Student: A phenylalanine, its aromatic ring carried on a helix, stands out at this site on 7,8-dihydroneopterin aldolase from Blastochloris. Here is the target's sequence: MSGHAGDRLFVTGLTLHAFHGCHAFEAKLGQRFVLDLVLELDLAAAAASDRLEDTASYDAIVEVARDAFCSRRFKLVEAAAGAVADALLAAFERLECVRVTVHKPNAPLEAVFADVGATLVRRRPQS

The starting design is a 63-residue minibinder: SRRELRLLLIFLKQYVPEVLYGNGPGEIKFEPEEKPSMLKKAREVLQEFKRKVREEEEEEEEE

This is the structural model for those sequences.
Amino acid sequence: MSGHAGDRLFVTGLTLHAFHGCHAFEAKLGQRFVLDLVLELDLAAAAASDRLEDTASYDAIVEVARDAFCSRRFKLVEAAAGAVADALLAAFERLECVRVTVHKPNAPLEAVFADVGATLVRRRPQS
Amino acid sequence: SRRELRLLLIFLKQYVPEVLYGNGPGEIKFEPEEKPSMLKKAREVLQEFKRKVREEEEEEEEE
Repeated sequence: MSGHAGDRLFVTGLTLHAFHGCHAFEAKLGQRFVLDLVLELDLAAAAASDRLEDTASYDAIVEVARDAFCSRRFKLVEAAAGAVADALLAAFERLECVRVTVHKPNAPLEAVFADVGATLVRRRPQS
Repeated sequence: SRRELRLLLIFLKQYVPEVLYGNGPGEIKFEPEEKPSMLKKAREVLQEFKRKVREEEEEEEEE
């Protein structure tokens, strides 16, 4: 049993321009998306050692998330969020769980709203 | 379709309002150096969708 219940790193408000969406004009014009990332991992070693190799650096987290989010176009933000989550789990072997929220505030909807989006949670399989 | 054009207009009003209203006081959504290219692209896409709707209506009238 780990002694790190609740330990997490986070990046909030990562703003990216990408071309996700079901409409042809979204694929052509792109739009602003905002990502919130919560990475669950044991931080006890980093907290004790003060060494960068004992945690995941924010620079690396952002680079992986940006590349995964922007490297291809998805119709659904759910799929884009999944790609980011899978890439983060693959890049950081100590990462136990990741929560990715994708905000699409400029979604082309016939409605008055502040925001729409999806939150996807991916957990490392036990084996 | 007319629905897709309507959705495009809603999108442009939110994201690139200058295409619809000229030099409006809208919120900055792009880095300054990206804005001229985005405006040109947005105008082209808007004209393309307007043309498609007109062609669809002309085809319906020929039936």

What kind of evidence do we have?

Tutor: Every structure, and every gain, loss or tie, is a computational estimate rather than a measurement. Each trial changes the binder and is compared with the best design so far.

Student: Is the predicted effect of L7V, I10V and A42S on affinity positive, negative or null?

Tutor: Negative. The changes shorten two hydrophobic side chains on the binder's first helix and add a hydroxyl on its second. Neither this variant nor the starting design has a reliable pose, so contacts cannot explain the loss.

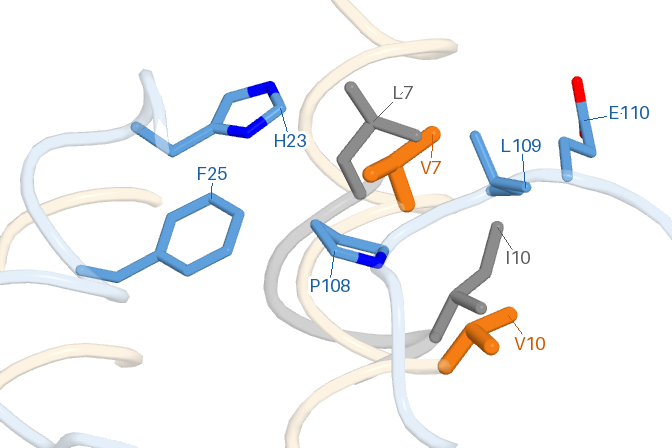
L7V and I10V near the target's F25, P108 and E110, with old side chains gray, new ones orange and target residues blue. These views use one predicted model apiece and draw its polar contacts as dashes; the text follows the consensus of the predictions, so the two can differ.

Student: Compare the E31T variant with the starting design: which is expected to bind more tightly?

Tutor: Neither; they look equivalent in the prediction. This binder loop position loses its negative charge, and the threonine makes no consistent contact with the target. The starting design stays.

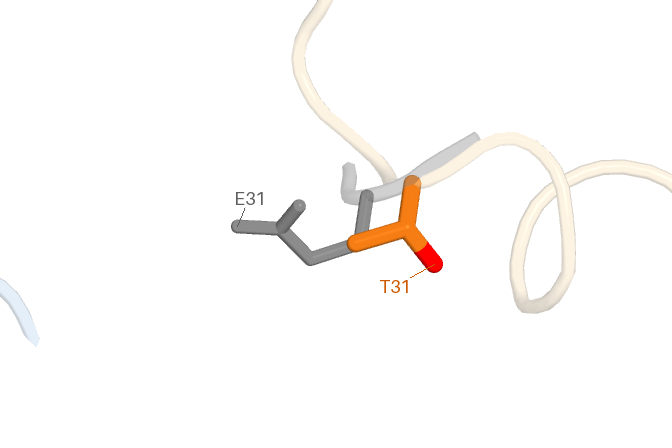
E31T, with no target residue close enough to be drawn.

Student: What do Q14L, V45R and F49W do to predicted affinity?

Tutor: They lower it. The first helix gains a hydrophobic side chain, and the second a charge and a larger ring. The model again cannot place the binder with confidence, so the cause stays open.

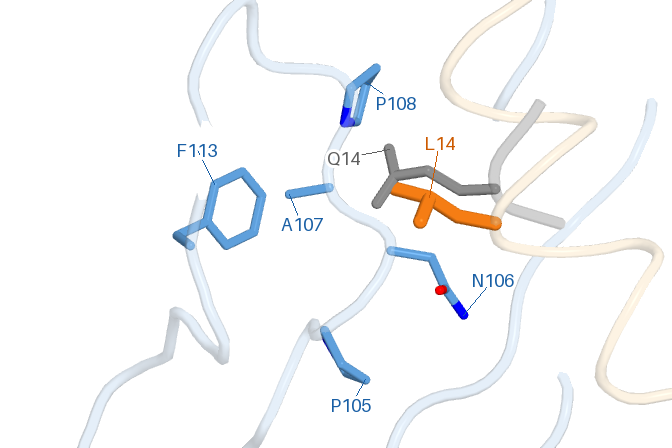
Q14L near the target's P105, N106 and P108.

Student: Is the computed effect of R3K, F11Y and F30Y positive, negative or null?

Tutor: Negative. These are conservative changes, swapping one positive residue for another and adding hydroxyls to rings in the first helix and the loop. Without a dependable pose, I cannot blame any one of them.

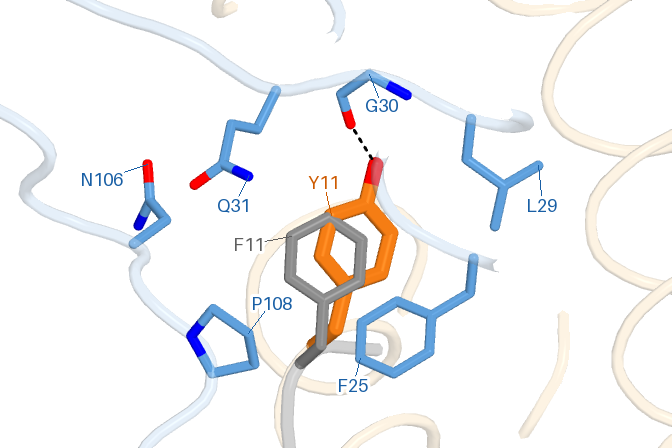
F11Y among the target's F25, L29, Q31 and P108.

Student: Which is predicted to bind more tightly, the G26H variant or the starting design?

Tutor: The G26H variant, by a wide margin, and it becomes the best design so far. The binder now has a defined pose. Its new loop histidine rests against the target's strand residues G13 and V34 and forms a backbone hydrogen bond with the target's R32. Glycine is flexible and has no side chain to offer, so histidine may both steady the loop and give it a surface to dock with.

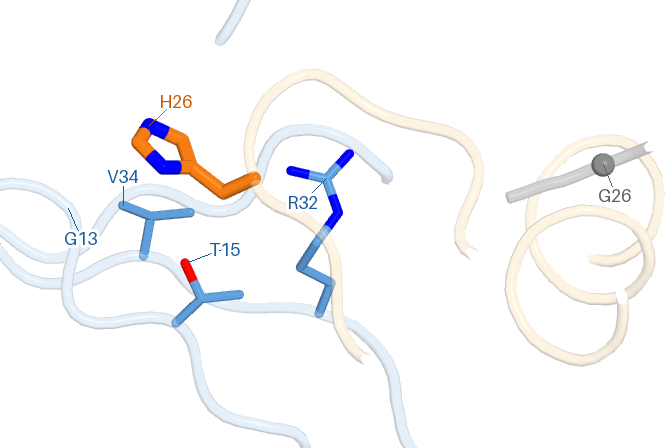
G26H beside the target's G13, R32 and V34, with the old binder laid onto the new pose.

Student: What do R6N, L7Y and F11N do to modelled affinity?

Tutor: They lower it sharply, and the pose becomes uncertain. All three sit on the first helix. Beforehand, the binder's R6 forms a salt bridge with the target's E110, its L7 lies against the target's F25, P108, L109 and E110, and its F11 against the target's F25, L29, Q31 and P108. Removing a charge pair while reshaping that hydrophobic patch probably costs too much, though the shares cannot be separated.

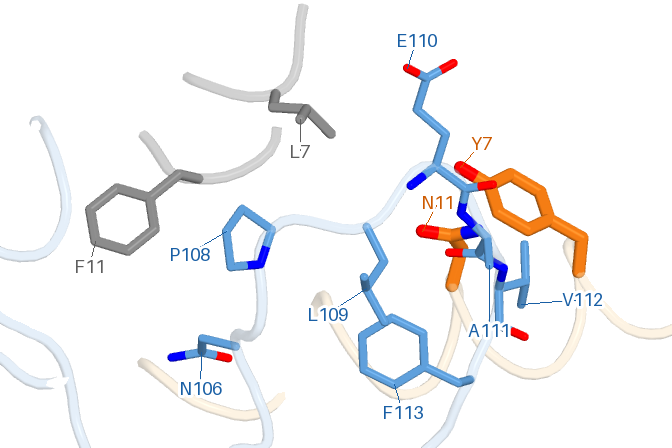
L7Y and F11N near the target's P108, L109 and E110, with the variant laid onto the earlier design's pose.

Student: Is the predicted effect of L12F, Y15E and A42I positive, negative or null?

Tutor: Strongly negative, with no trustworthy pose left. All three original helix residues meet the target's L29: the binder's L12 and A42 graze it, while its Y15 leans on it and hydrogen-bonds to its backbone. Extra bulk may crowd this spot, and glutamate is a poor partner for leucine, but no change is tested alone.

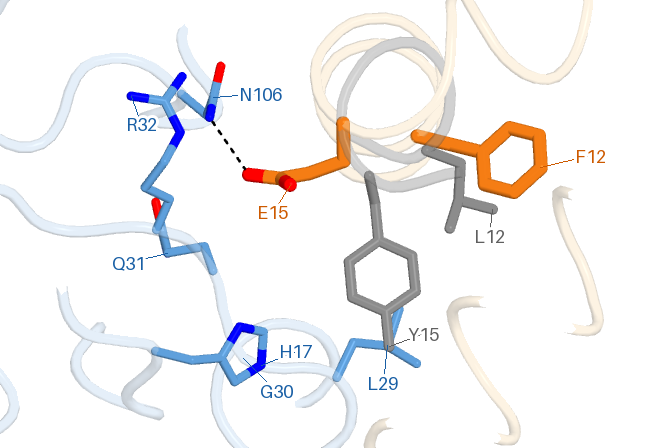
Y15E and L12F near the target's L29, G30 and Q31.

Student: Compare the variant carrying E18D, E27A and F30Y with the best design so far: which should bind more tightly?

Tutor: The variant, in the prediction, so all three changes carry forward. On the first helix, the shorter D18 keeps glutamate's salt bridge with the target's R32 and hydrogen bond with the target's N106. In the binder's loop, A27 only brushes the target's T15 and R32, while Y30 keeps phenylalanine's packing on the target's H17 and adds a hydrogen bond to it. That bond is a plausible contributor, but the credit belongs to the set.

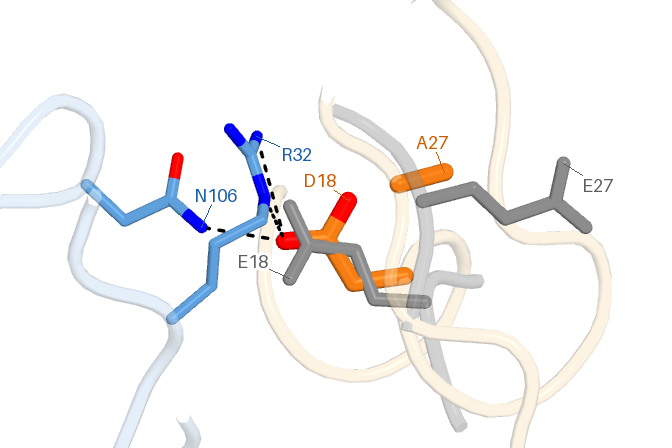
E18D and E27A, with the target's R32 and N106.

Student: What does K41T do to computed affinity?

Tutor: Nothing meaningful; it holds steady, and the change is not kept. The lysine, on the second helix, touches the target's K28 and L29 and hydrogen-bonds to that K28's backbone. Threonine retains only the L29 contact, and the binder's E48 also loses its salt bridge to the target's K28. Those polar links appear dispensable, perhaps because water competes for them.

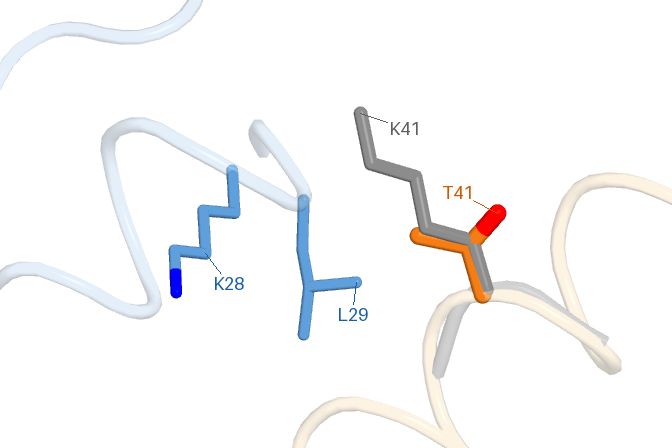
K41T beside the target's K28 and L29.

Student: Is the modelled effect of R6N, L7Q and K41D positive, negative or null?

Tutor: Negative. The binder's N6 cannot keep the salt bridge to the target's E110, and its polar Q7 only skims the target's F25 and E110, where leucine sits snugly. Its D41 hardly reaches the target's L29, and the links to the target's K28 disappear. Since K41T sheds those links at no clear cost, I suspect the first helix, although aspartate could do harm of its own.

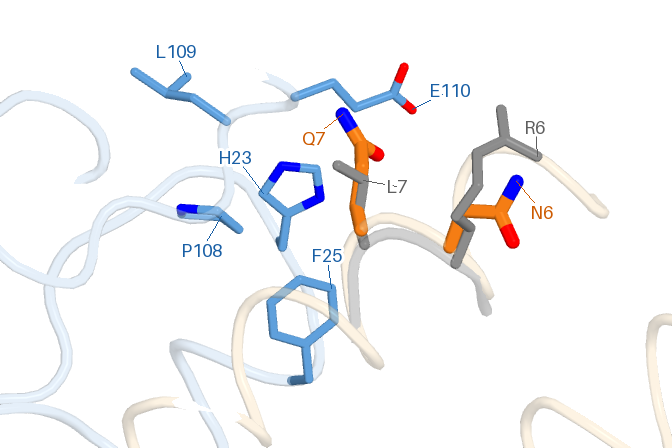
L7Q and R6N near the target's F25, P108 and E110.

Student: Which is expected to bind more tightly, the H26R variant or the best design so far?

Tutor: The best design so far, and the predicted gap is large. Arginine leaves histidine's place on the target's V34, forming a salt bridge with the target's D36 and a hydrogen bond with its H103. Meanwhile, the binder's I28 loses its packing on the target's L16 and H17. The long side chain seems to draw the loop out of position, and its new bonds do not compensate.

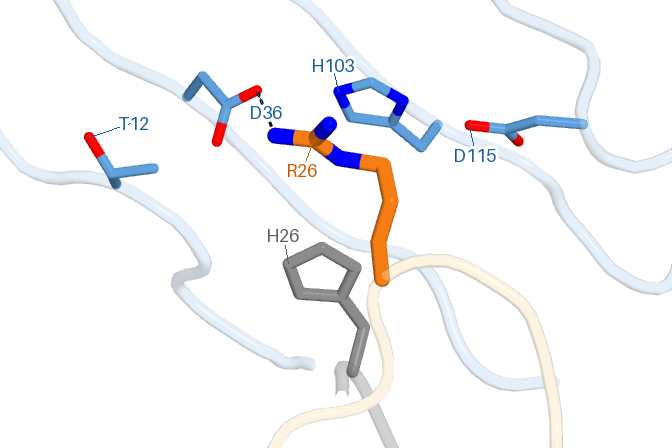
H26R near the target's D36 and H103, with the old binder laid onto the new pose.

Student: What do Q14K, Y15F and K29N do to predicted affinity?

Tutor: Very little, so they are not kept. The binder's K14 lies against the target's N106, as glutamine does, and adds a hydrogen bond to the backbone of the target's P105. Its F15 still covers the target's L29, suggesting that the tyrosine hydroxyl is optional. Binder loop position 29 has no lasting contact either way.

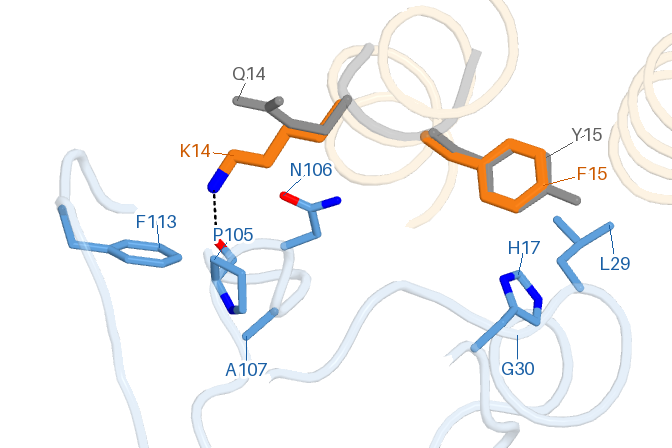
Q14K and Y15F near the target's L29, P105 and N106.

Student: Is the computed effect of R6P, Y15R and Y30F positive, negative or null?

Tutor: Heavily negative, and the pose is no longer reliable. Proline removes the charge that pairs with the target's E110 and may distort the first helix. Arginine replaces the ring on the target's L29, and phenylalanine lacks the hydroxyl that bonds to the target's H17. Any of these could contribute.

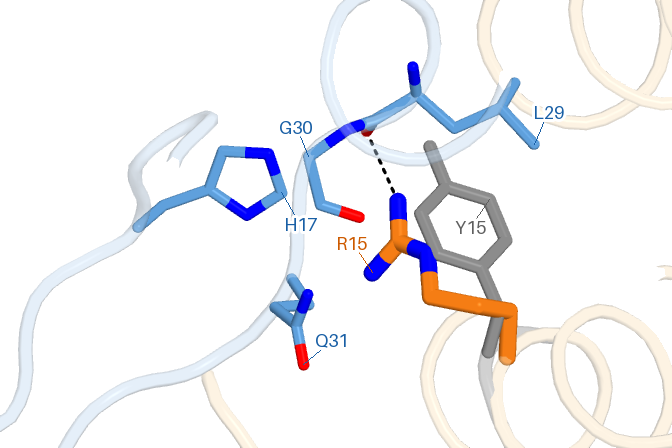
Y15R near the target's H17, L29 and Q31.

Student: Compare the variant carrying Q14G, E34Q and K41T with the best design so far: which should bind more tightly?

Tutor: The variant is predicted to, and all three changes are kept. The binder's G14 has only a glancing contact with the target's N106, where glutamine packs, but the binder's F11 gains a backbone hydrogen bond to that asparagine. Removing a side chain may let the first helix settle closer. On the second helix, Q34 stays clear of the target, like the glutamate before it, and T41 again keeps only the target's L29. K41T is neutral alone, which points to the other changes or the combination.

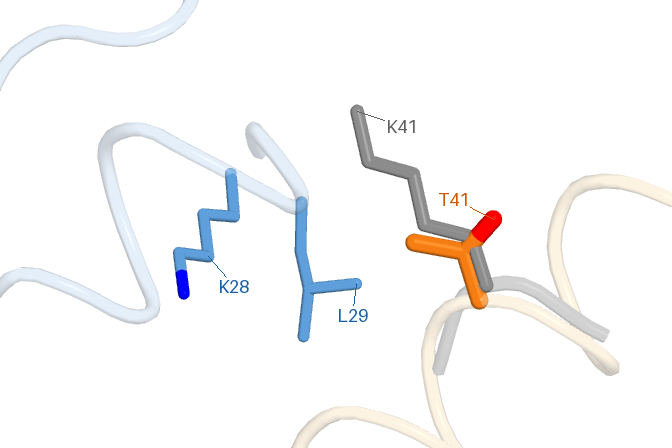
K41T beside the target's K28 and L29.

Student: What does D18Y do to modelled affinity?

Tutor: It lowers it. Tyrosine touches the target's H17, Q31 and R32 and hydrogen-bonds to that histidine, but gives up the salt bridge with R32. The binder's E4, H26 and I28 also lose contacts with the target's H23, V34 and R32, respectively. An acid seems to suit this position better than a bulky ring.

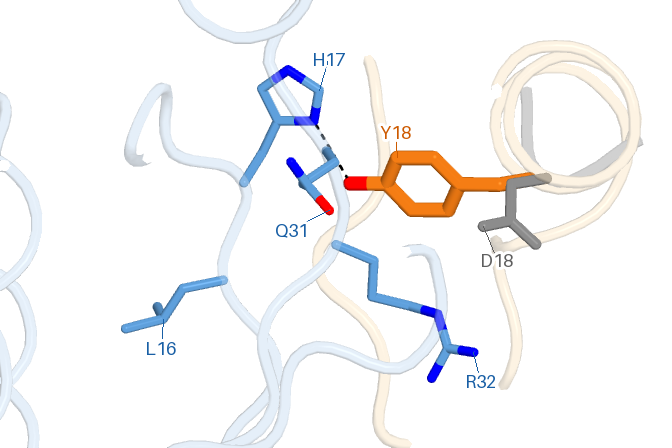
D18Y near the target's H17, Q31 and R32.

Student: Is the predicted effect of Y30T positive, negative or null?

Tutor: Negative, and large. Threonine has a hydroxyl too, but it loses both the packing and the hydrogen bond with the target's H17, probably because it is too short. The binder's D18 and H26 also stop packing on the target's R32 and V34, and a new contact between its T41 and the target's K28 does not make up for that.

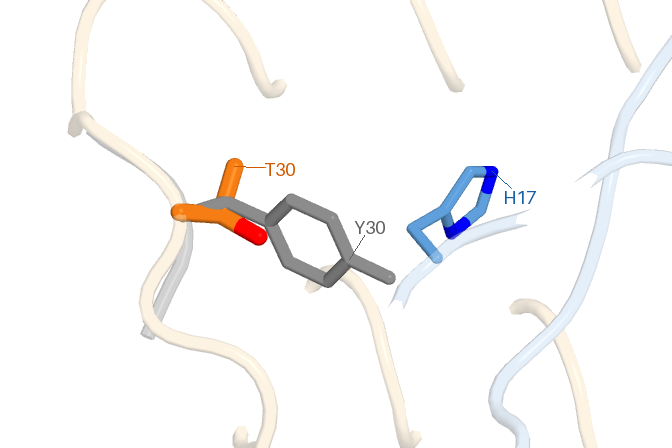
Y30T beside the target's H17.

Student: Which design is best overall?

Tutor: The one combining G26H, E18D, E27A, F30Y, Q14G, E34Q and K41T. It is predicted to bind far better than the start, with a confidently modelled interface: SRRELRLLLIFLKGYVPDVLYGNGPHAIKYEPEQKPSMLKTAREVLQEFKRKVREEEEEEEEE

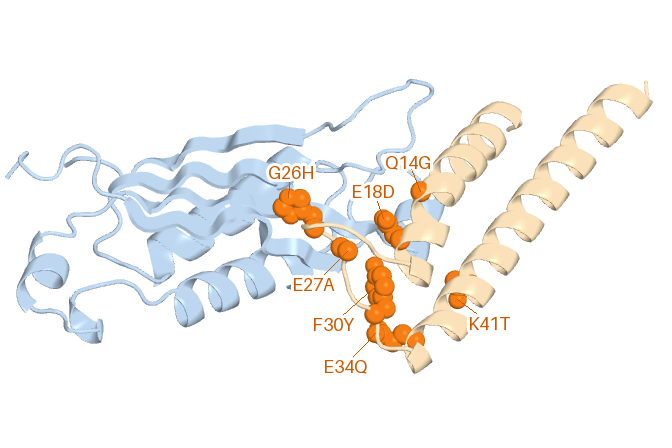
The whole final complex, with the target pale blue, the binder pale orange and side chains that differ from the start as orange spheres.

Student: So what does this target want from a binder?

Tutor: The predictions favor hydrophobic cover for the target's F25, L29 and P108, supplied by the binder's L7 and F11, an aromatic ring at 15, and V45 and F49 on the second helix. Around that patch, they favor the binder's R3 and R6 facing the target's E110, and an acid at binder position 18 facing the target's R32. The helix preferences rest mostly on grouped changes, so they are less certain.

The clearest evidence concerns the binder's loop: histidine at 26 against the target's V34 and an aromatic ring at 30, tyrosine in the best design, against the target's H17, with the binder's I28 lying on the same strands. Binder positions 14 and 41 tolerate smaller side chains. The predictions argue against glycine or arginine at 26, threonine at 30 and tyrosine at 18, and more tentatively against polar replacements at 7 and 11, charge at 15 and losing the arginine at 6.